# Shaping a minibinder against a bacterial SET domain-containing protein

Target, a bacterial SET domain-containing protein: MWIRFRNDREKHAIQKLGFEQYKRDKVESSALLLGKQYRKEIESGVLLDMDVHFVSQEIGYGAFSKEWIPQHFYIGEYGGLVRKNIREYFTPLNNYLMEYPVTDRLGGTFVIDAQEGNNARFINHSDQPNIKFFYAFVDGFYHAIFLTIREIVKGEELAYDYGANYWLLREPPEIIK

Starting minibinder, 63 residues: QEKFSDEEINDEIQEDILAVKRLEKEEGKTPEEVKAILRALLEKRKGRLTDEQIQIFRDVINQ

In silico complex, binder last:
Amino acid sequence: MWIRFRNDREKHAIQKLGFEQYKRDKVESSALLLGKQYRKEIESGVLLDMDVHFVSQEIGYGAFSKEWIPQHFYIGEYGGLVRKNIREYFTPLNNYLMEYPVTDRLGGTFVIDAQEGNNARFINHSDQPNIKFFYAFVDGFYHAIFLTIREIVKGEELAYDYGANYWLLREPPEIIK
Amino acid sequence: QEKFSDEEINDEIQEDILAVKRLEKEEGKTPEEVKAILRALLEKRKGRLTDEQIQIFRDVINQ
Repeated sequence: MWIRFRNDREKHAIQKLGFEQYKRDKVESSALLLGKQYRKEIESGVLLDMDVHFVSQEIGYGAFSKEWIPQHFYIGEYGGLVRKNIREYFTPLNNYLMEYPVTDRLGGTFVIDAQEGNNARFINHSDQPNIKFFYAFVDGFYHAIFLTIREIVKGEELAYDYGANYWLLREPPEIIK
Repeated sequence: QEKFSDEEINDEIQEDILAVKRLEKEEGKTPEEVKAILRALLEKRKGRLTDEQIQIFRDVINQ
């Protein structure tokens, strides 16, 4: 798998929080189903071999497909260090953070910190996405996995909507199109 | 309304303290910056804590 932990103690503490969510029926049905469906790919660390290159000063790096990819294809997961999100008030922006959807017992949040992560960190946002991320739940851990939502031609940039699924599951004041 | 034992909450307090103190080594924070972060974290959490649990934070902050 592409998620990492600082040590075994932190790994087991975070896993315990995941199992507590499971026991309390707070893990989304889709995350459970996707965890069952993609368990082998998650455990073995499947990750699409991407062409990562510099796009422009405004964008930075991007991730591009090397081949044609069918719809509903498993790309891989957002890889990085799963840790407490304790920098929210005072740390300069890290561009490679993804939400890890567990709260601790005091209401604290977690992130996947991809500062030294995998190539999924280079996948940019688009309002016209060709992939979509989902959470999958496996053995007390969440994984942010990517699936194609349409076919992708060779050389096309991989992109997802960073906020679409989040806003569709909530009532935000500004999500109306 | 989450119902956690005092032991579970105390374990979580220790995890928070360790995570913040690690910033000295990992991000070069000074002891005074660490104390300021711990104070901010305590203020955010203290509505969920007993007086004894609040004191665990304060004992670390005042070292």

The site includes a target loop from Asp104 to Gly108, a stretch from Lys84 to Thr91, and charged residues between Arg6 and Arg24. The binder approaches with its N-terminal tail and the first two of its three helices. All structures and effects on binding come from computational prediction, not experiment. Mutations always refer to the binder, and each trial is built on and compared with the running best.

## Helices 1 and 2 against the target's loops

Trial 1 looks at p.Ile37Val. Predicted call: binding is about the same. Ile37, in helix 2, has no lasting contact with the target, whereas the smaller valine rests against target Phe90. That contact brings no evident benefit, and the starting design remains the running best.

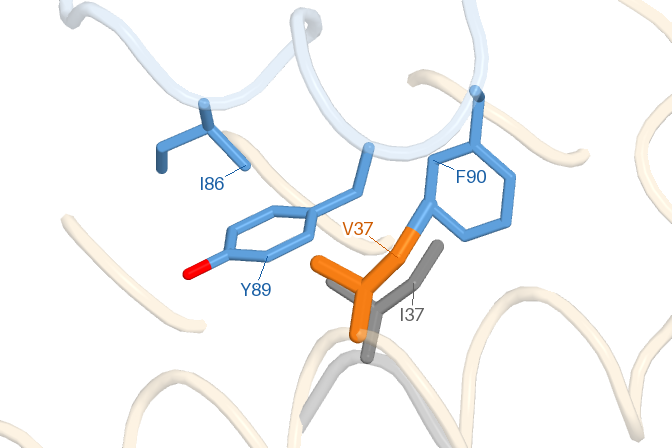
The p.Ile37Val site near target Ile86, Tyr89 and Phe90, with the old side chain gray, the new one orange and target residues blue. In every panel, a dashed line is a polar contact in that particular model; the text follows the consensus of the predictions, so the two can differ.

In trial 2, the predicted effect of p.Ile9Asp on binding is a large reduction. Ile9, in helix 1, lies against target Leu106, as do binder Arg45, Arg48 and Leu49. With aspartate, no reliable complex emerges. The likely reason is that a charge is costly to bury beside a leucine.

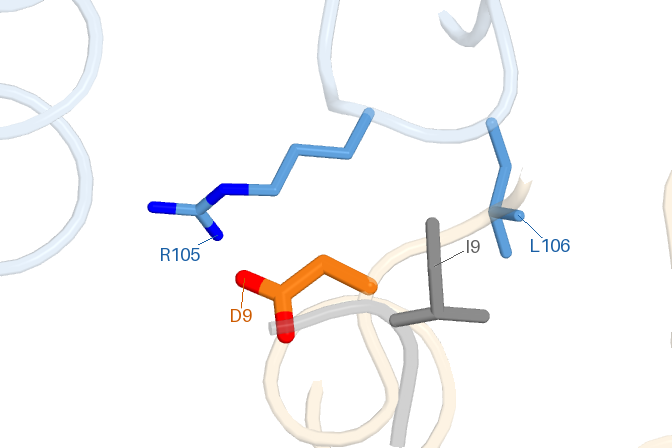
The p.Ile9Asp variant overlaid on the earlier pose, beside target Arg105 and Leu106.

Binding-wise, the p.Glu8Asp + p.Glu12Lys variant of trial 3 is predicted to be severely impaired. In helix 1, Glu8 leans on target Arg105, and Glu12 forms salt bridges with target Lys84 and Arg105. The variant has no dependable pose. A lysine between those positive charges is a plausible cause, though neither mutation is tested alone.

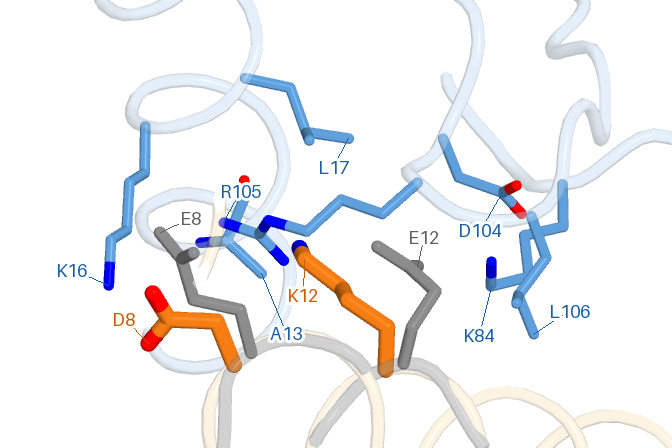
The p.Glu8Asp + p.Glu12Lys variant overlaid on the earlier pose, near target Lys16, Lys84, Asp104, Arg105 and Leu106.

Introduce p.Glu8Asp + p.Ile9Trp + p.Glu15His in trial 4, and what you get is a steep decline in predicted binding. These helix 1 positions previously meet target Arg105, Leu106 and Arg9, respectively, but the variant cannot be placed with confidence. Tryptophan may crowd Leu106, and a mostly neutral histidine is a poor substitute in the salt bridge to Arg9. The blame cannot be apportioned.

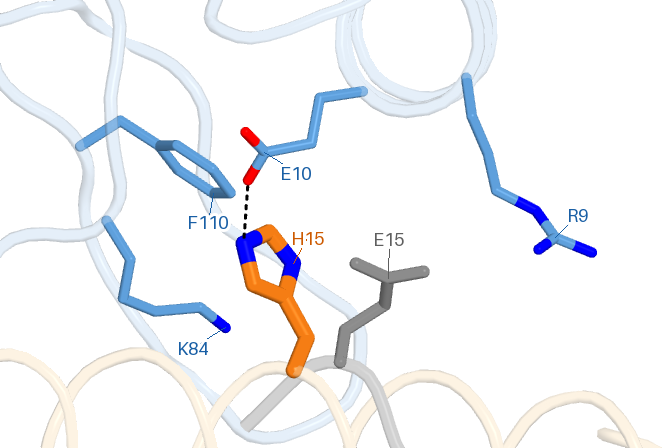
The p.Glu15His site with target Arg9, Glu10, Lys84 and Phe110.

Trial 5 looks at p.Glu12Asn. Predicted call: it enhances binding. Glu12 pairs with target Lys84 and Arg105, but also sits close to the negative target Asp104. Asparagine gives up the salt bridges, hydrogen-bonds to Asp104, and keeps both the hydrogen bond to the Arg105 backbone and the contact with Leu106. Elsewhere, binder Lys29 gains a hydrogen bond to the backbone of target Phe90.

A neutral amide probably suits this spot because it turns repulsion into a hydrogen bond. This variant becomes the running best.

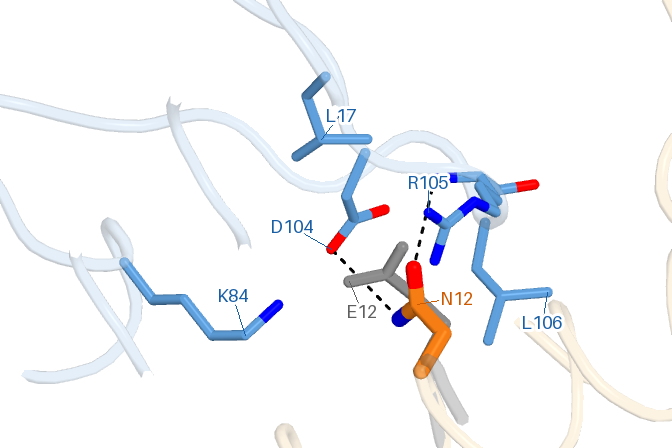
The p.Glu12Asn site among target Lys84, Asp104, Arg105 and Leu106.

## The flanks of the interface

In trial 6, the effect of p.Phe4Tyr + p.Glu27Ala, judged against the running best, is a predicted improvement. Phe4, in the tail, touches target Arg24 and Arg105, and tyrosine keeps the Arg105 contact. Aromatic rings generally sit well against arginine. At the end of helix 1, Glu27 only grazes target Thr91, and alanine makes no persistent contact. These changes do not clearly explain the gain, and both mutations are carried forward.

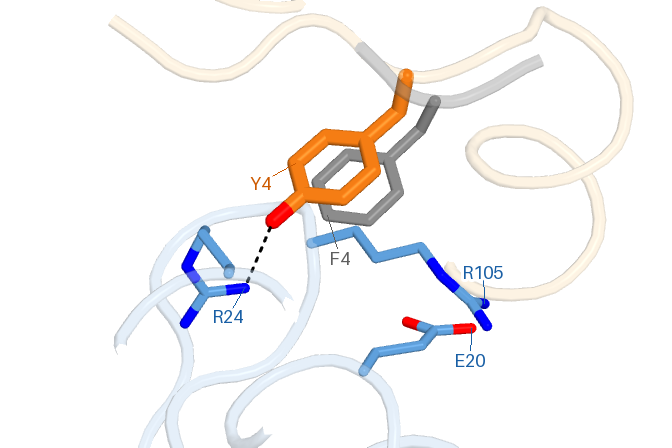
The p.Phe4Tyr site with target Glu20, Arg24 and Arg105.

Binding-wise, the p.Asp11Glu + p.Ile37Val + p.Ala40Gln variant of trial 7 is predicted to be improved. None of the original residues engages the target consistently. Now Glu11, in helix 1, forms salt bridges with target Lys16 and Arg105. In helix 2, Val37 meets target Glu88, while Gln40 stays free. Binder Leu23 also settles against target Ile86.

Glutamate's longer reach is an attractive explanation, especially as Val37 alone was neutral earlier, but it is not isolated. All three mutations join the running best.

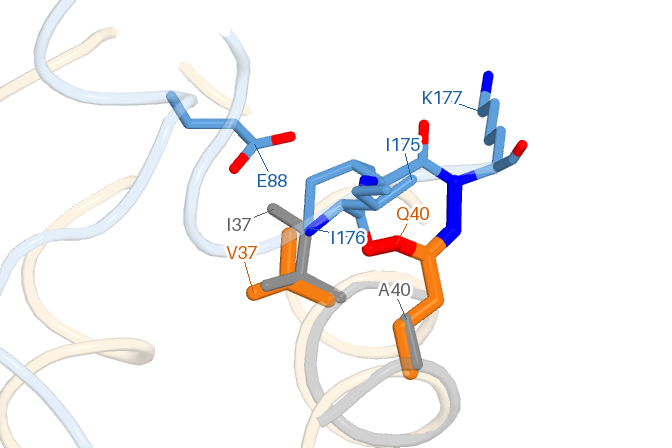
The p.Ile37Val and p.Ala40Gln sites with target Glu88, Ile175, Ile176 and Lys177.

Introduce p.Leu41Thr in trial 8, and predicted binding falls sharply. Neither residue at this helix 2 position holds onto the target, yet the backbone of binder Ala19 loses its hydrogen bond to target Tyr89. Threonine is smaller, more polar and less comfortable in a helix, so it may disturb the packing that positions the binder's helices.

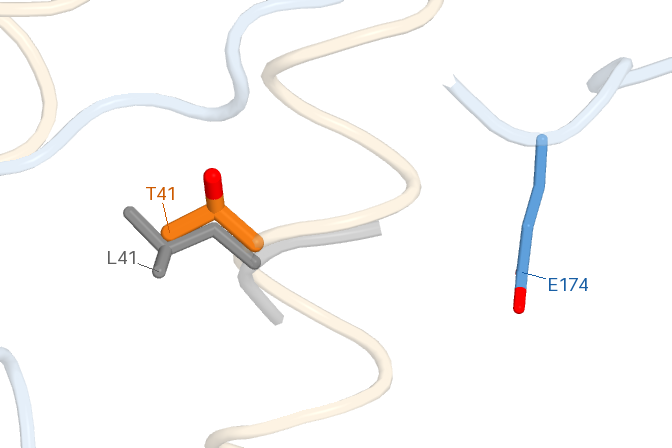
The p.Leu41Thr site near target Glu174.

Trial 9 looks at p.Gln1Ser. Predicted call: it reduces binding. The tip of the tail has no stable contact before or after. The bond from binder Ala19 to target Tyr89 again disappears, but local contacts do not explain why.

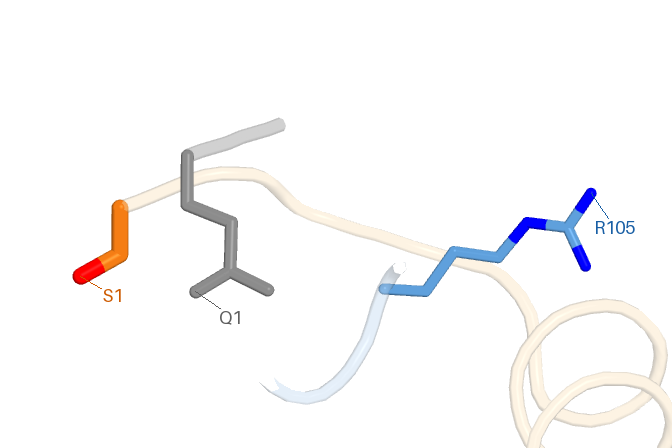
The p.Gln1Ser site near target Arg105.

In trial 10, the predicted effect of p.Leu18Val is essentially neutral, and the running best stands. This helix 1 position stays clear of the target with either residue. Elsewhere, binder Glu11 and Glu15 lose their salt bridges to target Lys16 and Arg9, and binder Asn12 no longer leans on target Arg105. Those particular contacts therefore seem dispensable here.

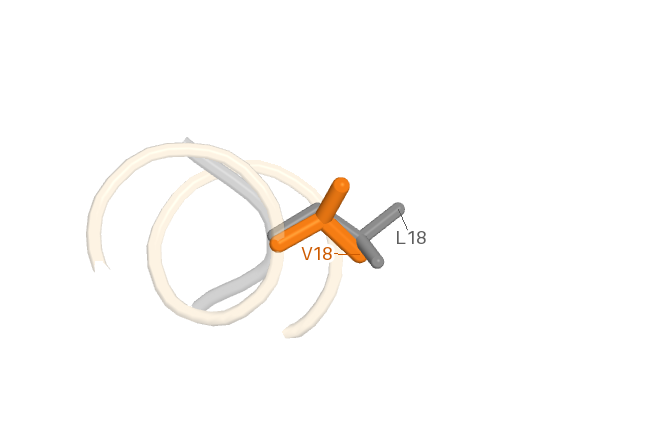
The p.Leu18Val site, with no target residue close enough to draw.

Binding-wise, the p.Lys29Leu + p.Thr50Asn + p.Arg58Glu variant of trial 11 is predicted to be impaired. Lys29, in the loop after helix 1, lies against target Glu88, a contact that leucine drops. Position 50, in the next loop, and position 58, in helix 3, remain off the interface. Binder Glu11, Ala19 and Leu23 also lose their links to target Lys16, Tyr89 and Ile86. Removing positive charge beside Glu88 may contribute, although the other mutations could too.

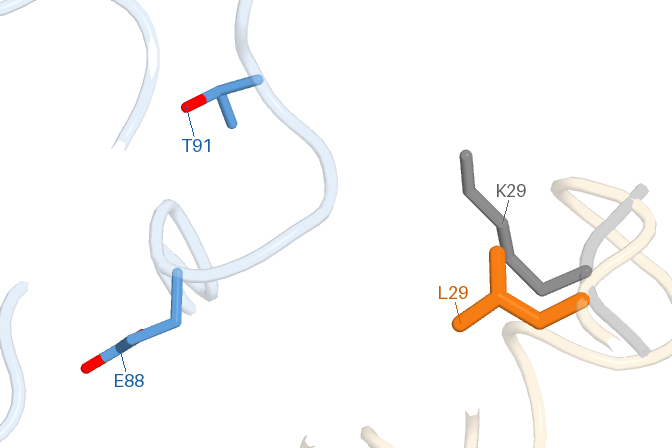
The p.Lys29Leu site with target Glu88 and Thr91.

## The patch from target Arg6 to Glu10

Introduce p.Arg22Asp in trial 12, and what you get is a decline in predicted binding. Arg22, in helix 1, forms a salt bridge with target Glu10 while lying against the like-charged target Arg6. Aspartate pairs with Arg6 and gives up Glu10. The long arginine's link to Glu10 appears to be worth more, perhaps because binder Glu26 already partners Arg6.

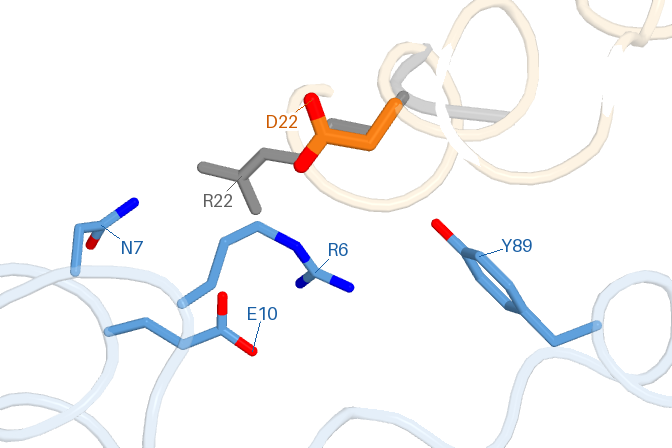
The p.Arg22Asp site with target Arg6, Asn7, Glu10 and Tyr89.

Trial 13 looks at p.Glu15Pro. Predicted call: it greatly reduces binding. Glu15 forms a salt bridge with target Arg9, and the proline variant yields no trustworthy pose. Since trial 10 loses that bridge at no clear cost, the likelier problem is proline distorting the middle of helix 1.

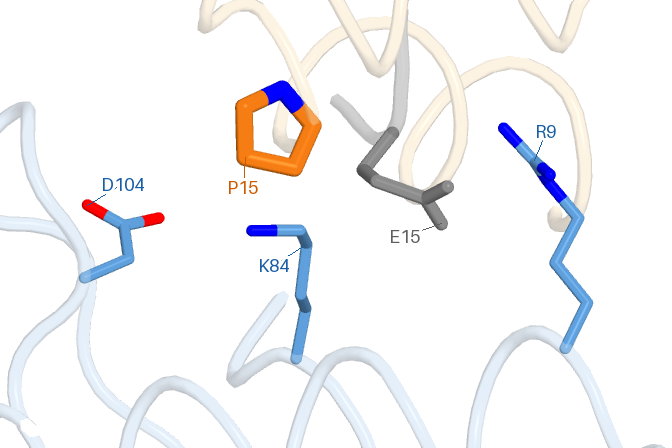
The p.Glu15Pro variant overlaid on the earlier pose, near target Arg9, Lys84 and Asp104.

## Around target Arg105 and Glu88

In trial 14, the effect of p.Asn12Glu + p.Gln40Ala, judged against the running best, is a predicted reduction. Glu12 regains its salt bridge with target Lys84, but swaps the hydrogen bond to target Asp104 for repulsion. Ala40 merely brushes target Ile175 and Ile176, where Gln40 had no regular partner, and binder Leu49 leaves target Leu106. The result agrees with trial 5's preference for asparagine, though position 40 may share responsibility.

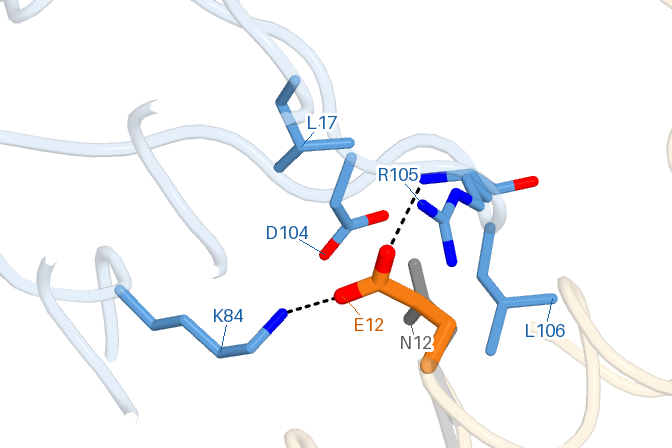
The p.Asn12Glu site among target Lys84, Asp104, Arg105 and Leu106.

Binding-wise, the p.Lys29Leu + p.Arg58Glu + p.Val60Ala variant of trial 15 is predicted to be impaired. Leu29 trades lysine's contact with target Glu88 for target Tyr89 and Phe90, while the helix 3 positions stay out of contact. Binder Val20 now reaches target Ile86, but binder Ala19, Leu23 and Val37 lose their links to target Tyr89, Ile86 and Glu88. The new hydrophobic contacts apparently do not compensate. Because trial 11 also carries both Leu29 and Glu58, their effects remain entangled.

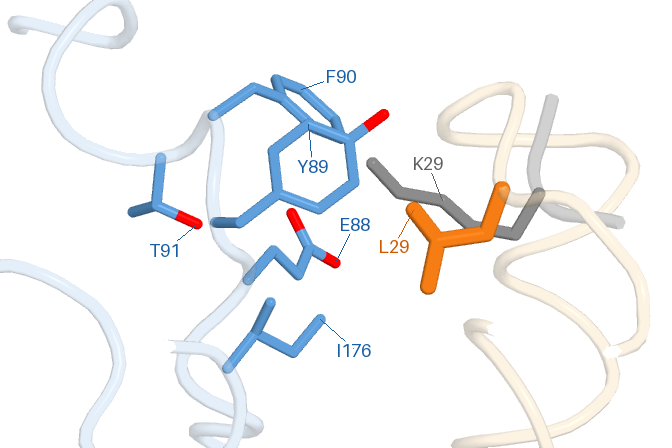
The p.Lys29Leu site with target Glu88, Tyr89, Phe90, Thr91 and Ile176.

Introduce p.Glu8Asp + p.Gln40Asp + p.Lys44Tyr in trial 16, and predicted binding declines. Asp8 behaves like Glu8, lying against target Arg105, hydrogen-bonding to it through the backbone and sitting near the like-charged target Glu20. In helix 2, position 40 stays free, and Tyr44 touches target Ile175 where lysine had no firm contact. The contacts do not account for the loss. They do show that Asp8 can keep a pose, which suggests its companion mutations mattered in trials 3 and 4.

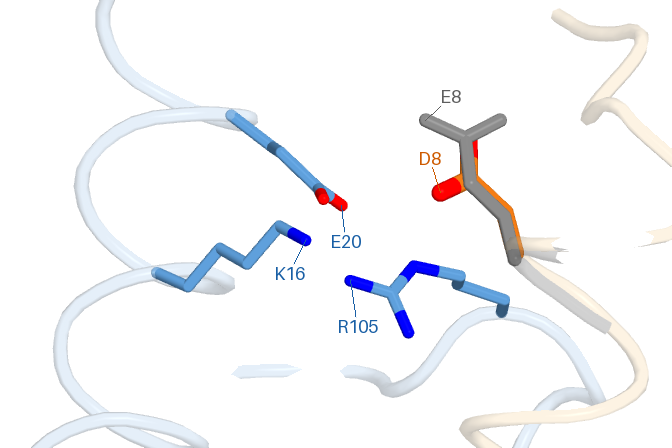
The p.Glu8Asp site with target Lys16, Glu20 and Arg105.

Trial 17 looks at p.Tyr4Asp. Predicted call: it greatly reduces binding. In the running best, Tyr4 rests on target Arg105 and hydrogen-bonds to target Arg24. With aspartate, no convincing complex forms, despite those positive neighbors. The position seems to need the broad ring that phenylalanine and tyrosine share, and target Glu20 may also repel an acid.

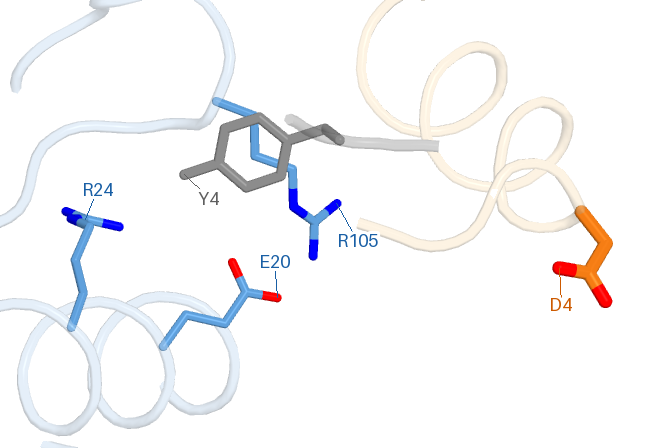
The p.Tyr4Asp variant overlaid on the earlier pose, near target Glu20, Arg24 and Arg105.

## What this target wants from a binder

The overall best is the design from trial 7, carrying p.Phe4Tyr + p.Asp11Glu + p.Glu12Asn + p.Glu27Ala + p.Ile37Val + p.Ala40Gln. Its interface is confidently modelled, and its predicted binding is far better than the starting design's.

Final sequence: QEKYSDEEINENIQEDILAVKRLEKEAGKTPEEVKAVLRQLLEKRKGRLTDEQIQIFRDVINQ

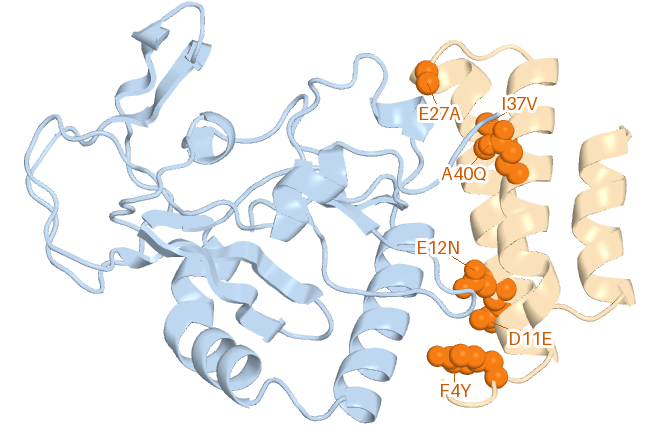
The final complex, with the target pale blue, the binder pale orange and side chains that differ from the start as orange spheres.

The predictions favor a close fit around the target's Asp104–Leu106 loop. That means an aromatic ring at binder position 4 against Arg105, a hydrophobic isoleucine at 9 against Leu106, and a neutral asparagine at 12 to hydrogen-bond with Asp104. Binder Arg45, Arg48 and Leu49 complete the enclosure of Leu106, though they are never varied.

Further out, the predictions favor arginine at binder position 22, facing target Glu10. With less certainty, they favor glutamate at 11 near target Arg105, lysine at 29 by target Glu88, and keeping binder Ala19 and Leu23 seated on the target's Lys84–Tyr89 stretch.

They argue against aspartate at binder positions 4, 9 or 22, probably against charge of either sign at 12, and against proline in the middle of helix 1. Threonine in place of binder Leu41 is also disfavored, even though that position makes no steady contact with the target.